The surface we are looking at has two main parts: a helical patch rich in aromatic side chains and, beside it, a proline-rich loop that runs into a strand. It belongs to an alpha-carbonic anhydrase domain-containing protein from Pseudoalteromonas, and the binder covering it is a nanobody. Every structure and outcome here is computed, and none has been checked by experiment.

Here is the target: MSNDTEHTPNNEAINLVAYINPKAAYYQNCKSAIEEIMEITRQEPGCQRFELYENTTHTQLILIERFARQSAFDLHHRQPYTQAVYRLYQDALTCPPELHFLTEA

And here is the starting nanobody: QVQLQESGGGLVQPGGSLRLSCAASGFTVSEYTLSWVRQAPGEGREWVSRIDAFSGMEYYADSVKGRFTIARDNVKNTLYLLMDSLKSDDTAVYYCARSDGRRLRLSGLEYWGQGTQVTVSS

Folding the sequences together gives this model.
């Protein structure tokens, strides 16, 4: 048995919830940065869901995302506008983004 | 079999420097999210730093930001933690850890090394 046999098939959808925990001083900056890329992200080949929510106390941003396949997820993360959001995160969050990958029930 | 083995810890004076290494086998370090976590005696584990495969981004806890650097060496398949300006509060066992999915960030850290002791004292 291979020690590294975990693979996501190229044509299997990627579903995830991302939790973004900004420092209080950076909350609006993070929210606005994500909002700015929502429409262009939704137009990416293979992006099937990209929705932003926040908790009721407005201390946590929550993204619900679906990409048709691994290559669409990778494409999204290569985009300069996505990279700019991740660069903001490096100084703006209390902890790194938490991504939870899901399988359909 | 996934294995992680830390080394490079030791006794150092305040203000000193150390480089921790985490030799990985059974997977390629560039394909996974990898973390450093530390545990002081009698305390819970504290996240220190993370490097993401899918975004290429590095993250640091506020307590170490500006003093520690996480890095990968793909040729040696090794993760590093470069620690500068060490303080007594940095005394802990340092573990490297890997997420449970290739390229996919998952909620938990599934694979852990045995740890390496760092002691900062005058």
């Amino acid at each position: 048995m291979s020690n590294d046999t975990e693979h996501t098939p190229n044509n299997e959808a990627i579903n995830l919830v991302a939790y973004i925990n900004p420092k209080a001083a950076y909350y609006q900056n993070c929210k606005s940065a994500i909002e700015e890329i929502m429409e262009i992200t939704r137009q990416e080949p293979g992006c099937q869901r990209f929705e932003l929510y926040e908790n009721t106390t407005h201390t946590q941003l929550i993204l619900i995302e679906r990409f048709a396949r691994q290559s669409a997820f990778d494409l999204h993360h290569r985009q300069p506008y996505t990279q700019a959001v991740y660069r903001l995160y490096q100084d703006a969050l209390t902890c790194p983004p938490e991504l939870h990958f899901l399988t359909e029930a | 079999q996934v294995q992680l083995q830390e080394s490079g810890g030791g006794l150092v004076q305040p203000g000193g420097s150390l480089r921790l290494s985490c030799a990985a086998s059974g997977f390629t370090v560039s394909e996974y999210t990898l973390s450093w976590v530390r545990q002081a005696p009698g305390e819970g584990r504290e996240w220190v730093s993370r490097i993401d495969a899918f975004s290429g981004m590095e993250y640091y806890a506020d307590s170490v930001k500006g003093r520690f650097t996480i890095a990968r060496d793909n040729v040696k398949n090794t993760l590093y933690l470069l620690m500068d300006s060490l303080k007594s509060d940095d005394t802990a066992v340092y573990y490297c850890a890997r997420s449970d999915g290739r390229r996919l960030r998952l909620s938990g850290l599934e694979y852990w090394g045995q740890g390496t002791q760092v002691t900062v004292s005058s």

Numbering runs sequentially along each chain, with no antibody scheme. At the start, the binder's CDR2 covers the helical patch and the prolines, while CDR3 rests on target F101 and forms a salt bridge with target E6. Each design is made from, and compared with, the best so far, which we call the parent.

## Design 1: T28->A and R102->Y

Neither T28 in CDR1 nor R102 in CDR3 has a steady contact with the target. The predicted verdict on this pair: a probable large impairment. The variant cannot be placed reliably on the target. A change in loop shape may be responsible, but we cannot separate the mutations.

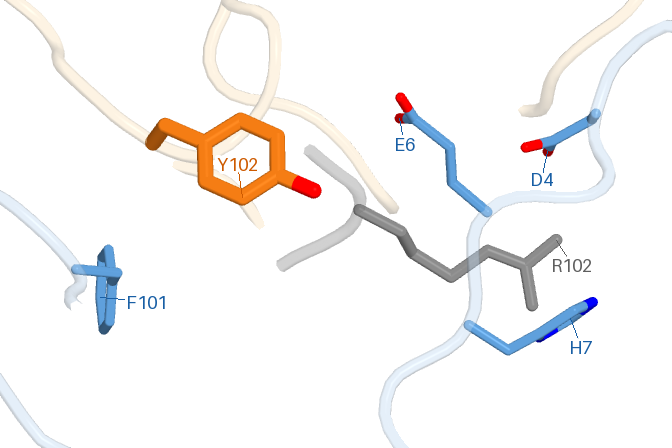
R102->Y is laid onto the parent's pose, with the old side chain gray, the new one orange, and target D4, E6, H7 and F101 blue. These views use one predicted model apiece and draw its polar contacts as dashes; the text goes by what most predictions agree on, which may be fewer bonds.

## Design 2: E58->P and L104->I

The backbone of binder E58 hydrogen-bonds to target Q90, and binder L104 lies against target F101. Swapped into the parent, these mutations are predicted to impair binding severely. No trustworthy complex emerges. Proline restricts the backbone and isoleucine branches close to it, so either could distort its loop.

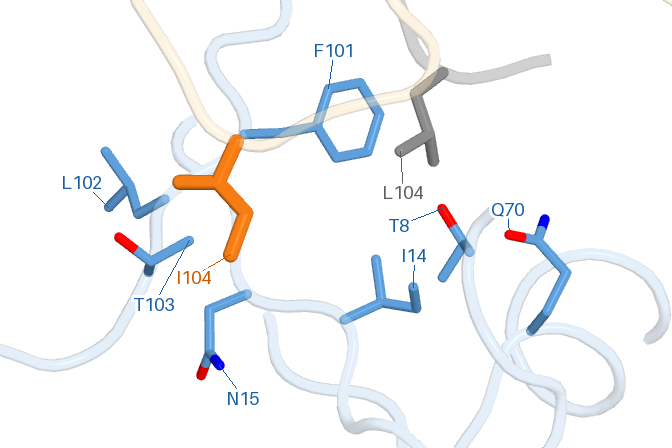
L104->I is overlaid on the parent's pose near target F101, L102 and T103.

## Design 3: F54->N

F54 in CDR2 nestles among target F73, H77, Y86 and L99. Think of F54->N as a predicted downgrade to binding. The pose shifts, asparagine keeps only target F73 and H77, and binder M57 loses target Q90. A small polar amide probably suits this aromatic pocket less well than a ring does.

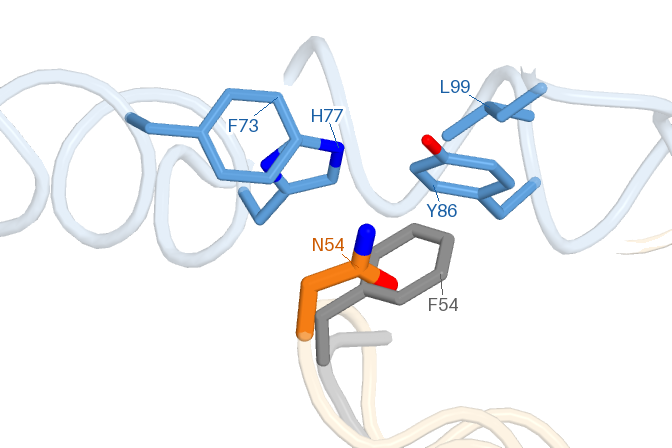
F54->N is shown among target F73, H77, Y86 and L99.

## Design 4: Y59->H

Y59, at the end of CDR2, lies against target Y89, Q90, P96 and P97. The forecast for histidine here: a probable steep loss of binding. The nanobody's placement becomes uncertain. Prolines stack well on broad aromatic faces, and the smaller, more polar histidine may be a poor substitute.

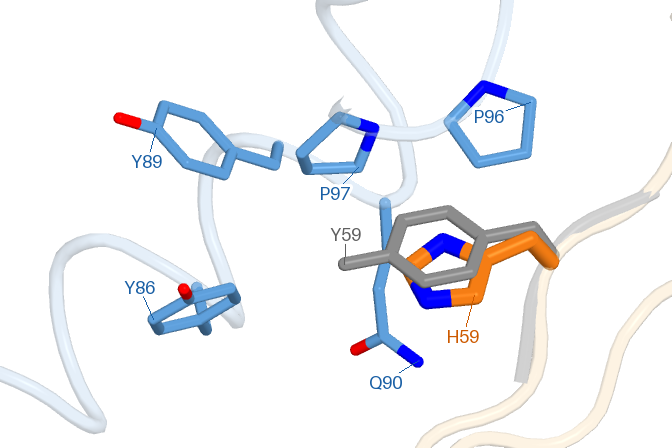
Y59->H is laid onto the parent's pose beside target Y89, Q90, P96 and P97.

## Design 5: E31->Y

E31 in CDR1 has no lasting target partner in this parent. Putting tyrosine there is predicted to impair binding sharply. There is no dependable pose to inspect, and the parent's contacts do not explain the loss.

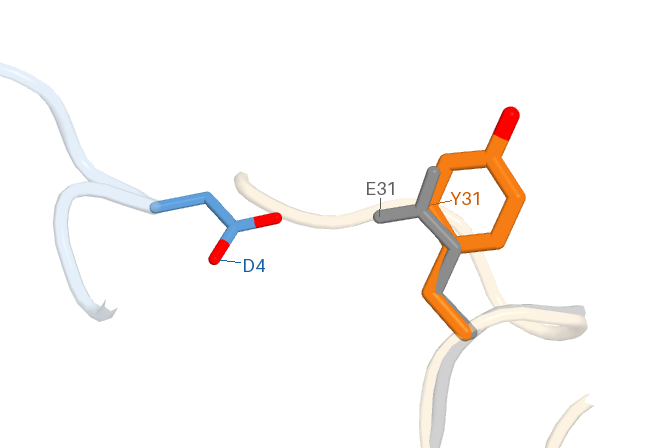
E31->Y is overlaid on the parent's pose near target D4.

## Design 6: S55->W and R105->M

Binder S55 touches target Y86 and hydrogen-bonds through its backbone to target Q83, while binder R105 leans on target F101. Think of this pair as a major downgrade in predicted binding. The complex is left unresolved. Tryptophan may crowd the helix, although methionine could share the blame.

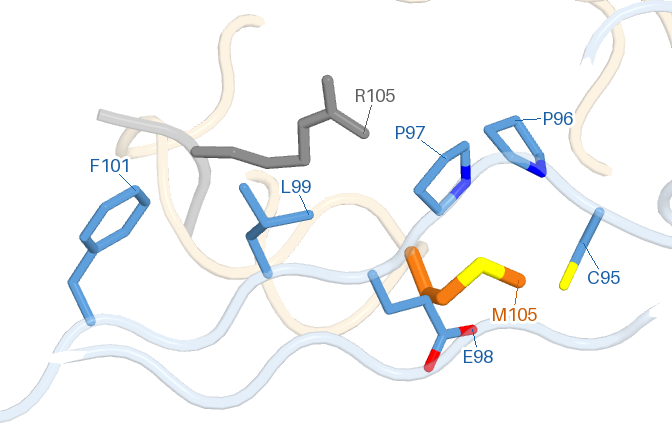
R105->M is laid onto the parent's pose near target E98, L99 and F101.

## Design 7: Y59->M

We return to binder Y59 and its seat on target Y89, Q90, P96 and P97. The prediction for methionine: probable impairment, and a large one. No convincing pose appears. With both a flexible hydrophobic chain and histidine faring badly, this site seems to favor tyrosine's broad ring.

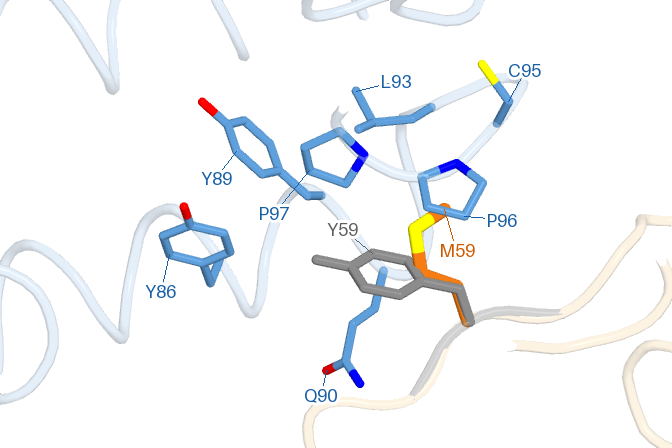
Y59->M is superimposed on the parent's pose beside target Y89, Q90, P96 and P97.

## Design 8: G26->Y and R102->Y

Binder G26, in CDR1, and R102 both lack a consistent hold on the target. Swapped into the parent, the tyrosines are expected to weaken binding greatly. We get no reliable placement. R102->Y now looks suspect, having appeared in two poor designs, but neither tests it alone.

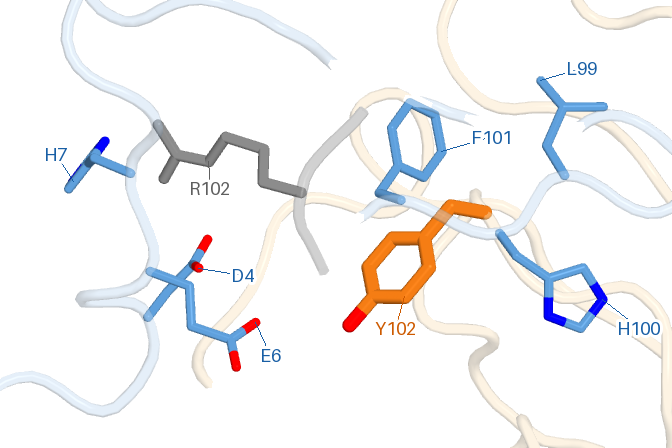
R102->Y is laid onto the parent's pose near target E6, H7, H100 and F101.

## Design 9: M57->W

M57 in CDR2 stretches along target Y86, R87 and Q90. Think of M57->W as a heavy downgrade to modelled binding. Its new contacts cannot be read with confidence. Methionine can bend to follow a helix, whereas a rigid, bulky indole probably cannot fit the same space.

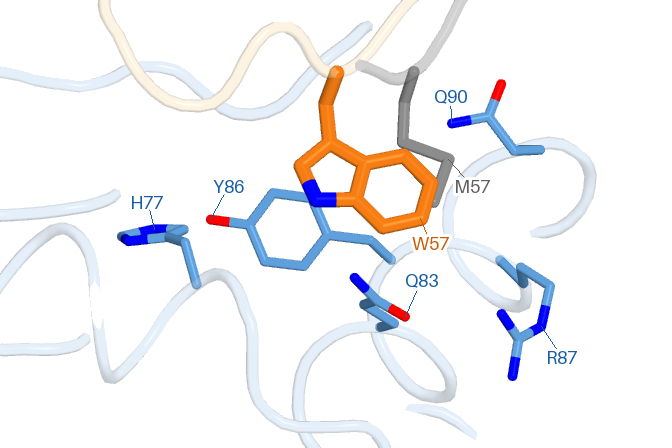
M57->W is shown beside target Q83, Y86, R87 and Q90.

## Design 10: F27->L and F54->Y

F27 in CDR1 has no steady target contact, while binder F54 occupies the pocket of target F73, H77, Y86 and L99. The computed verdict on this pair: probable improvement. This becomes the parent, carrying both mutations.

The pose shifts. Binder L27 still has no partner, Y54 touches target F73 and H77, and binder Y32 now meets target N3. Asparagine at position 54 keeps those same pocket partners yet fares worse, so retaining a ring may matter. L27 could also be reshaping CDR1, and neither mutation can take the credit alone.

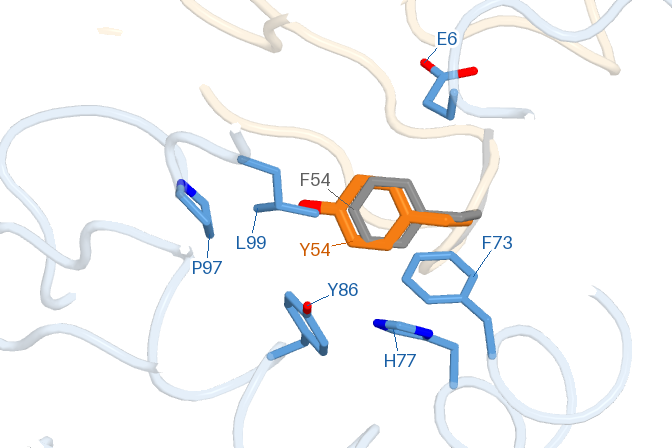
F54->Y is shown among target F73, H77, Y86 and L99.

## Design 11: L104->F

In the new parent, binder L104 sits against target L99 and F101 and shares a backbone hydrogen bond with L99. Swapping in phenylalanine is predicted to impair binding. The ring only grazes target E98. Binder R102 loses its backbone bond to target F101, and binder R105 its packing against target H100. The extra bulk probably pries CDR3 off the strand.

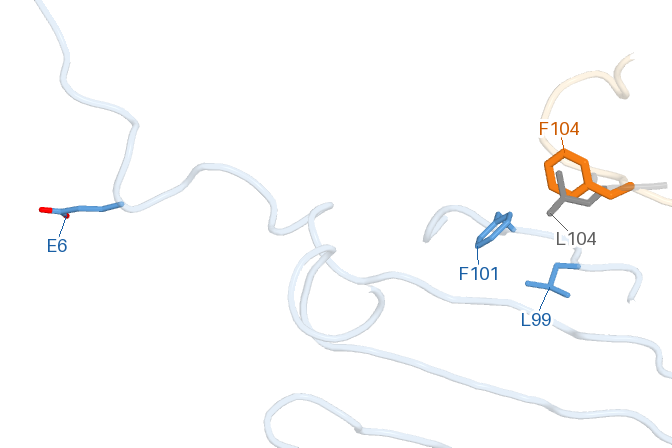
L104->F is shown with target E6, L99 and F101.

## Design 12: S99->D

S99 lies in CDR3 without a regular target partner. Think of S99->D as a large predicted downgrade. No credible pose results, and direct contacts offer no explanation, though a new charge might upset the loop's own fold.

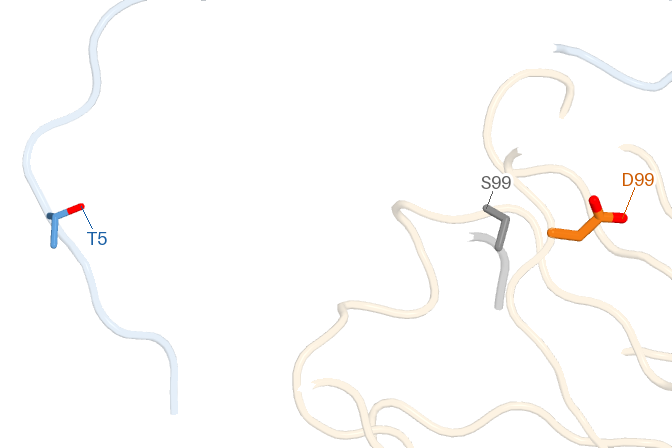
S99->D is shown near target T5.

## Design 13: R105->S

Binder R105 now rests against target E98 and H100, with a hydrogen bond to H100. The forecast for serine: a probable large improvement in binding. R105->S joins the parent.

Serine keeps only the contact with target E98, while neighboring binder L106 gains target P96. A short side chain may let CDR3 settle more comfortably along the strand, even at the cost of a hydrogen bond.

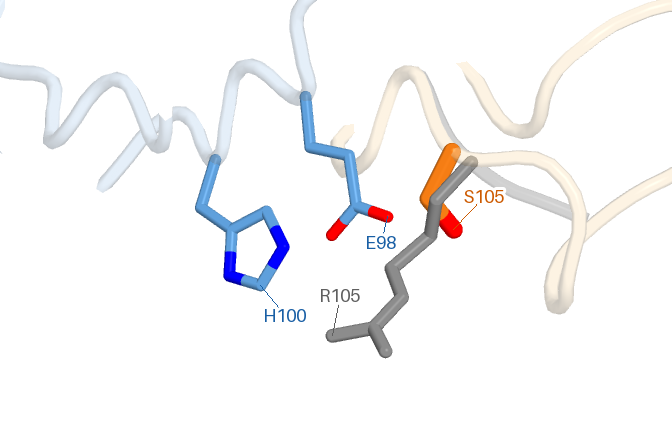
R105->S is shown beside target E98 and H100.

## Design 14: E31->Y

We revisit this mutation now that binder E31 touches target N3. Swapped into the current parent, it is predicted to impair binding severely. Again the nanobody has no well-defined placement. The same result in two backgrounds suggests that this position dislikes bulk or benefits from a negative charge.

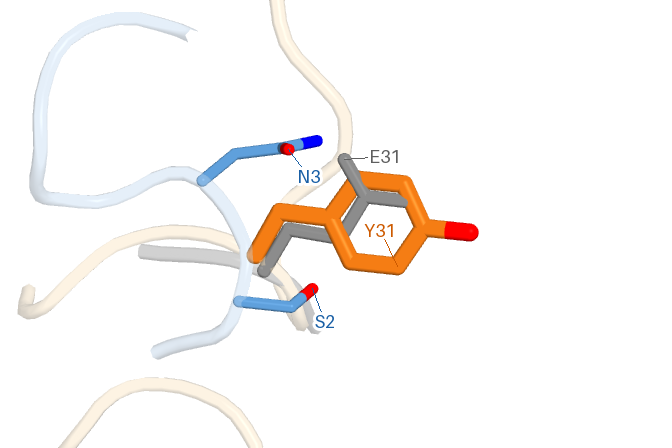
E31->Y is laid onto the parent's pose near target S2 and N3.

## Design 15: S55->K

Binder S55 still tucks against target Y86, its backbone bonded to target Q83. Think of S55->K as a drastic downgrade in expected binding. The pose is too uncertain to interpret. Lysine adds length and charge, and a shortage of room would fit both this result and the earlier design containing tryptophan here.

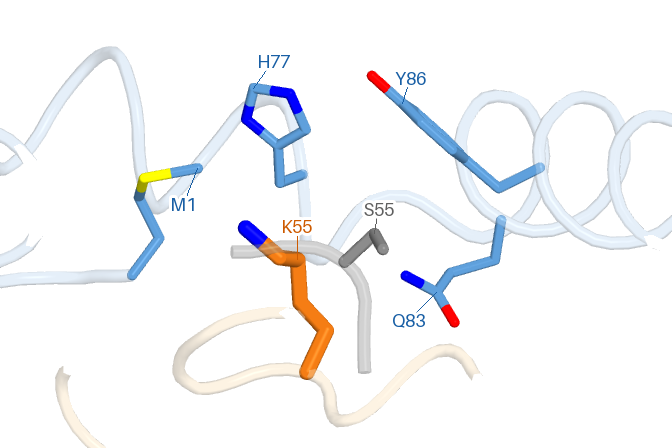
S55->K is overlaid on the parent's pose near target H77, Q83 and Y86.

## Design 16: E31->D

Binder E31, which contacts target N3, becomes one carbon shorter. The predicted verdict: a probable wash, so the parent keeps glutamate. Aspartate just brushes target N3 and D4. Set beside tyrosine, this suggests that acidity or modest size matters more than exact reach.

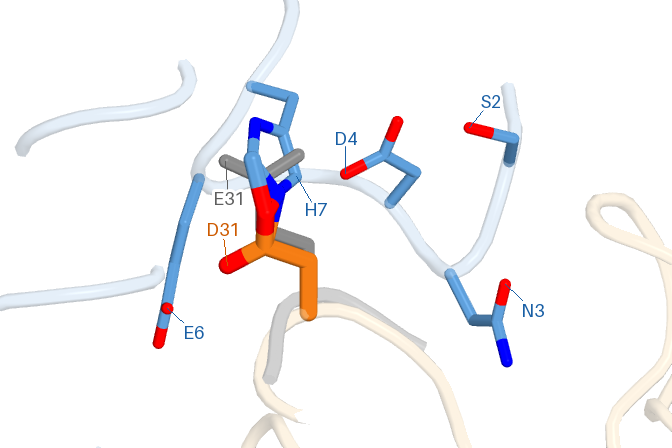
E31->D is shown near target S2, N3 and D4.

## Design 17: Y32->R and R50->F

Binder Y32 leans on target D4, while binder R50 lies against target P96 and hydrogen-bonds to the backbone of P97. Together in the parent, these mutations are predicted to damage binding badly. No reliable arrangement is found. Phenylalanine's side chain cannot supply that hydrogen bond, a plausible cause, but losing the ring at position 32 may count too.

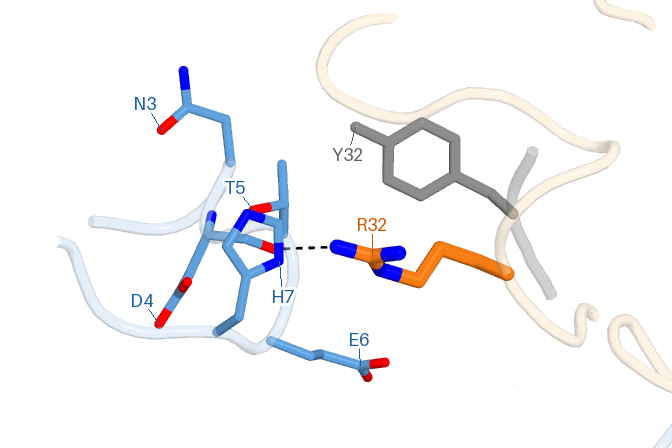
Y32->R is shown near target N3, D4 and E6.

## Design 18: E110->A

E110, near the end of CDR3, makes no persistent contact with the target. Think of E110->A as a predicted upgrade to binding, and one we carry forward.

Alanine has no target partner either, so the changes lie elsewhere. Binder E31 gains a backbone-to-backbone bond with target N3, binder Y32 hydrogen-bonds to target E6, and binder A53 meets target S2, although binder L106 leaves target P96. The effect seems indirect: removing a charge may adjust the loops or ease the approach of the target's acidic N-terminal segment.

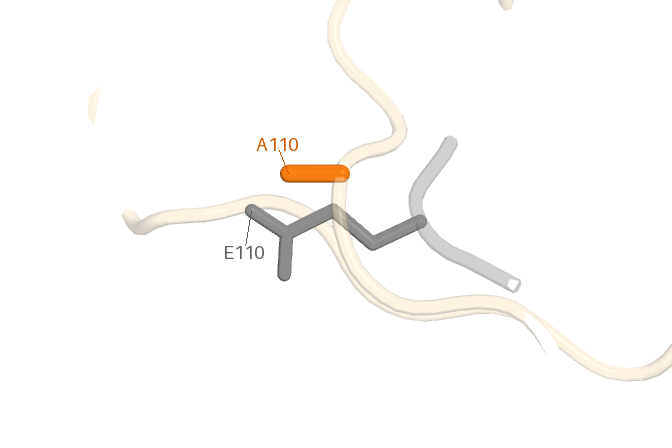
E110->A is shown with no target residue close enough to draw.

## Design 19: D100->R

The backbone of D100 in CDR3 hydrogen-bonds to target H7. The prediction for arginine: probable impairment, leaving the parent unchanged. Arginine only skims target D4. Binder Y32 gains target T5 and binder R102 gains contacts with target T8 and F101, but binder E31 loses its hold on target N3. The new contacts apparently fail to repay that loss.

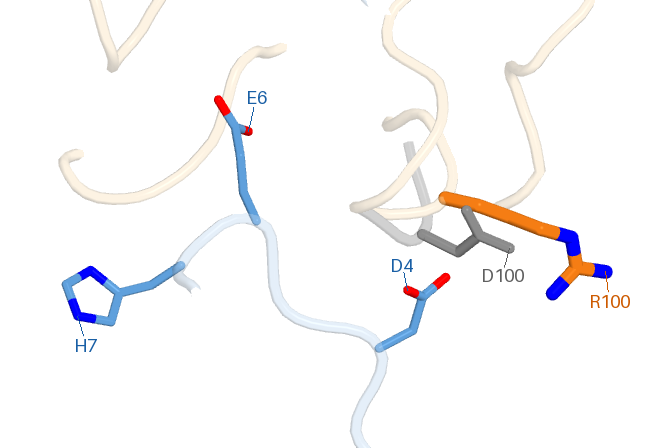
D100->R is shown near target D4, E6 and H7.

## The best design and what the target wants

Design 18 is the best overall, with predicted binding far better than the start's and a confidently modelled interface. It carries F27->L, F54->Y, R105->S and E110->A.

Here is its sequence: QVQLQESGGGLVQPGGSLRLSCAASGLTVSEYTLSWVRQAPGEGREWVSRIDAYSGMEYYADSVKGRFTIARDNVKNTLYLLMDSLKSDDTAVYYCARSDGRRLSLSGLAYWGQGTQVTVSS

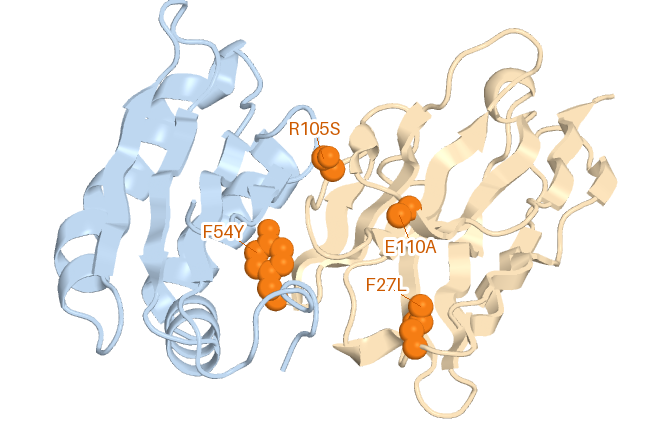
The whole complex shows the target in pale blue and the binder in pale orange, with side chains that differ from the start as orange spheres.

So what does this target want? Over the helical patch, the predictions favor a binder with an aromatic ring at 54, a small serine at 55 and a flexible methionine at 57. Against the target's prolines they favor tyrosine at 59, and probably arginine at 50, though that is never changed alone.

Along the strand, they favor a CDR3 that pairs backbone to backbone, binder R102 with target F101 and binder L104 with target L99. Leucine beats phenylalanine at 104, and serine beats arginine at 105. Facing the target's N-terminal segment, they favor acidic residues at binder positions 31 and 100, apparently helped from a distance by alanine at 110.

The predictions argue against extra bulk at binder positions 31, 55, 57, 100 and 104, and against giving up the six-membered rings at 54 and 59. They also warn against treating a residue without contacts as free to change, since positions 99 and 110 both move predicted binding with no steady hold on the target.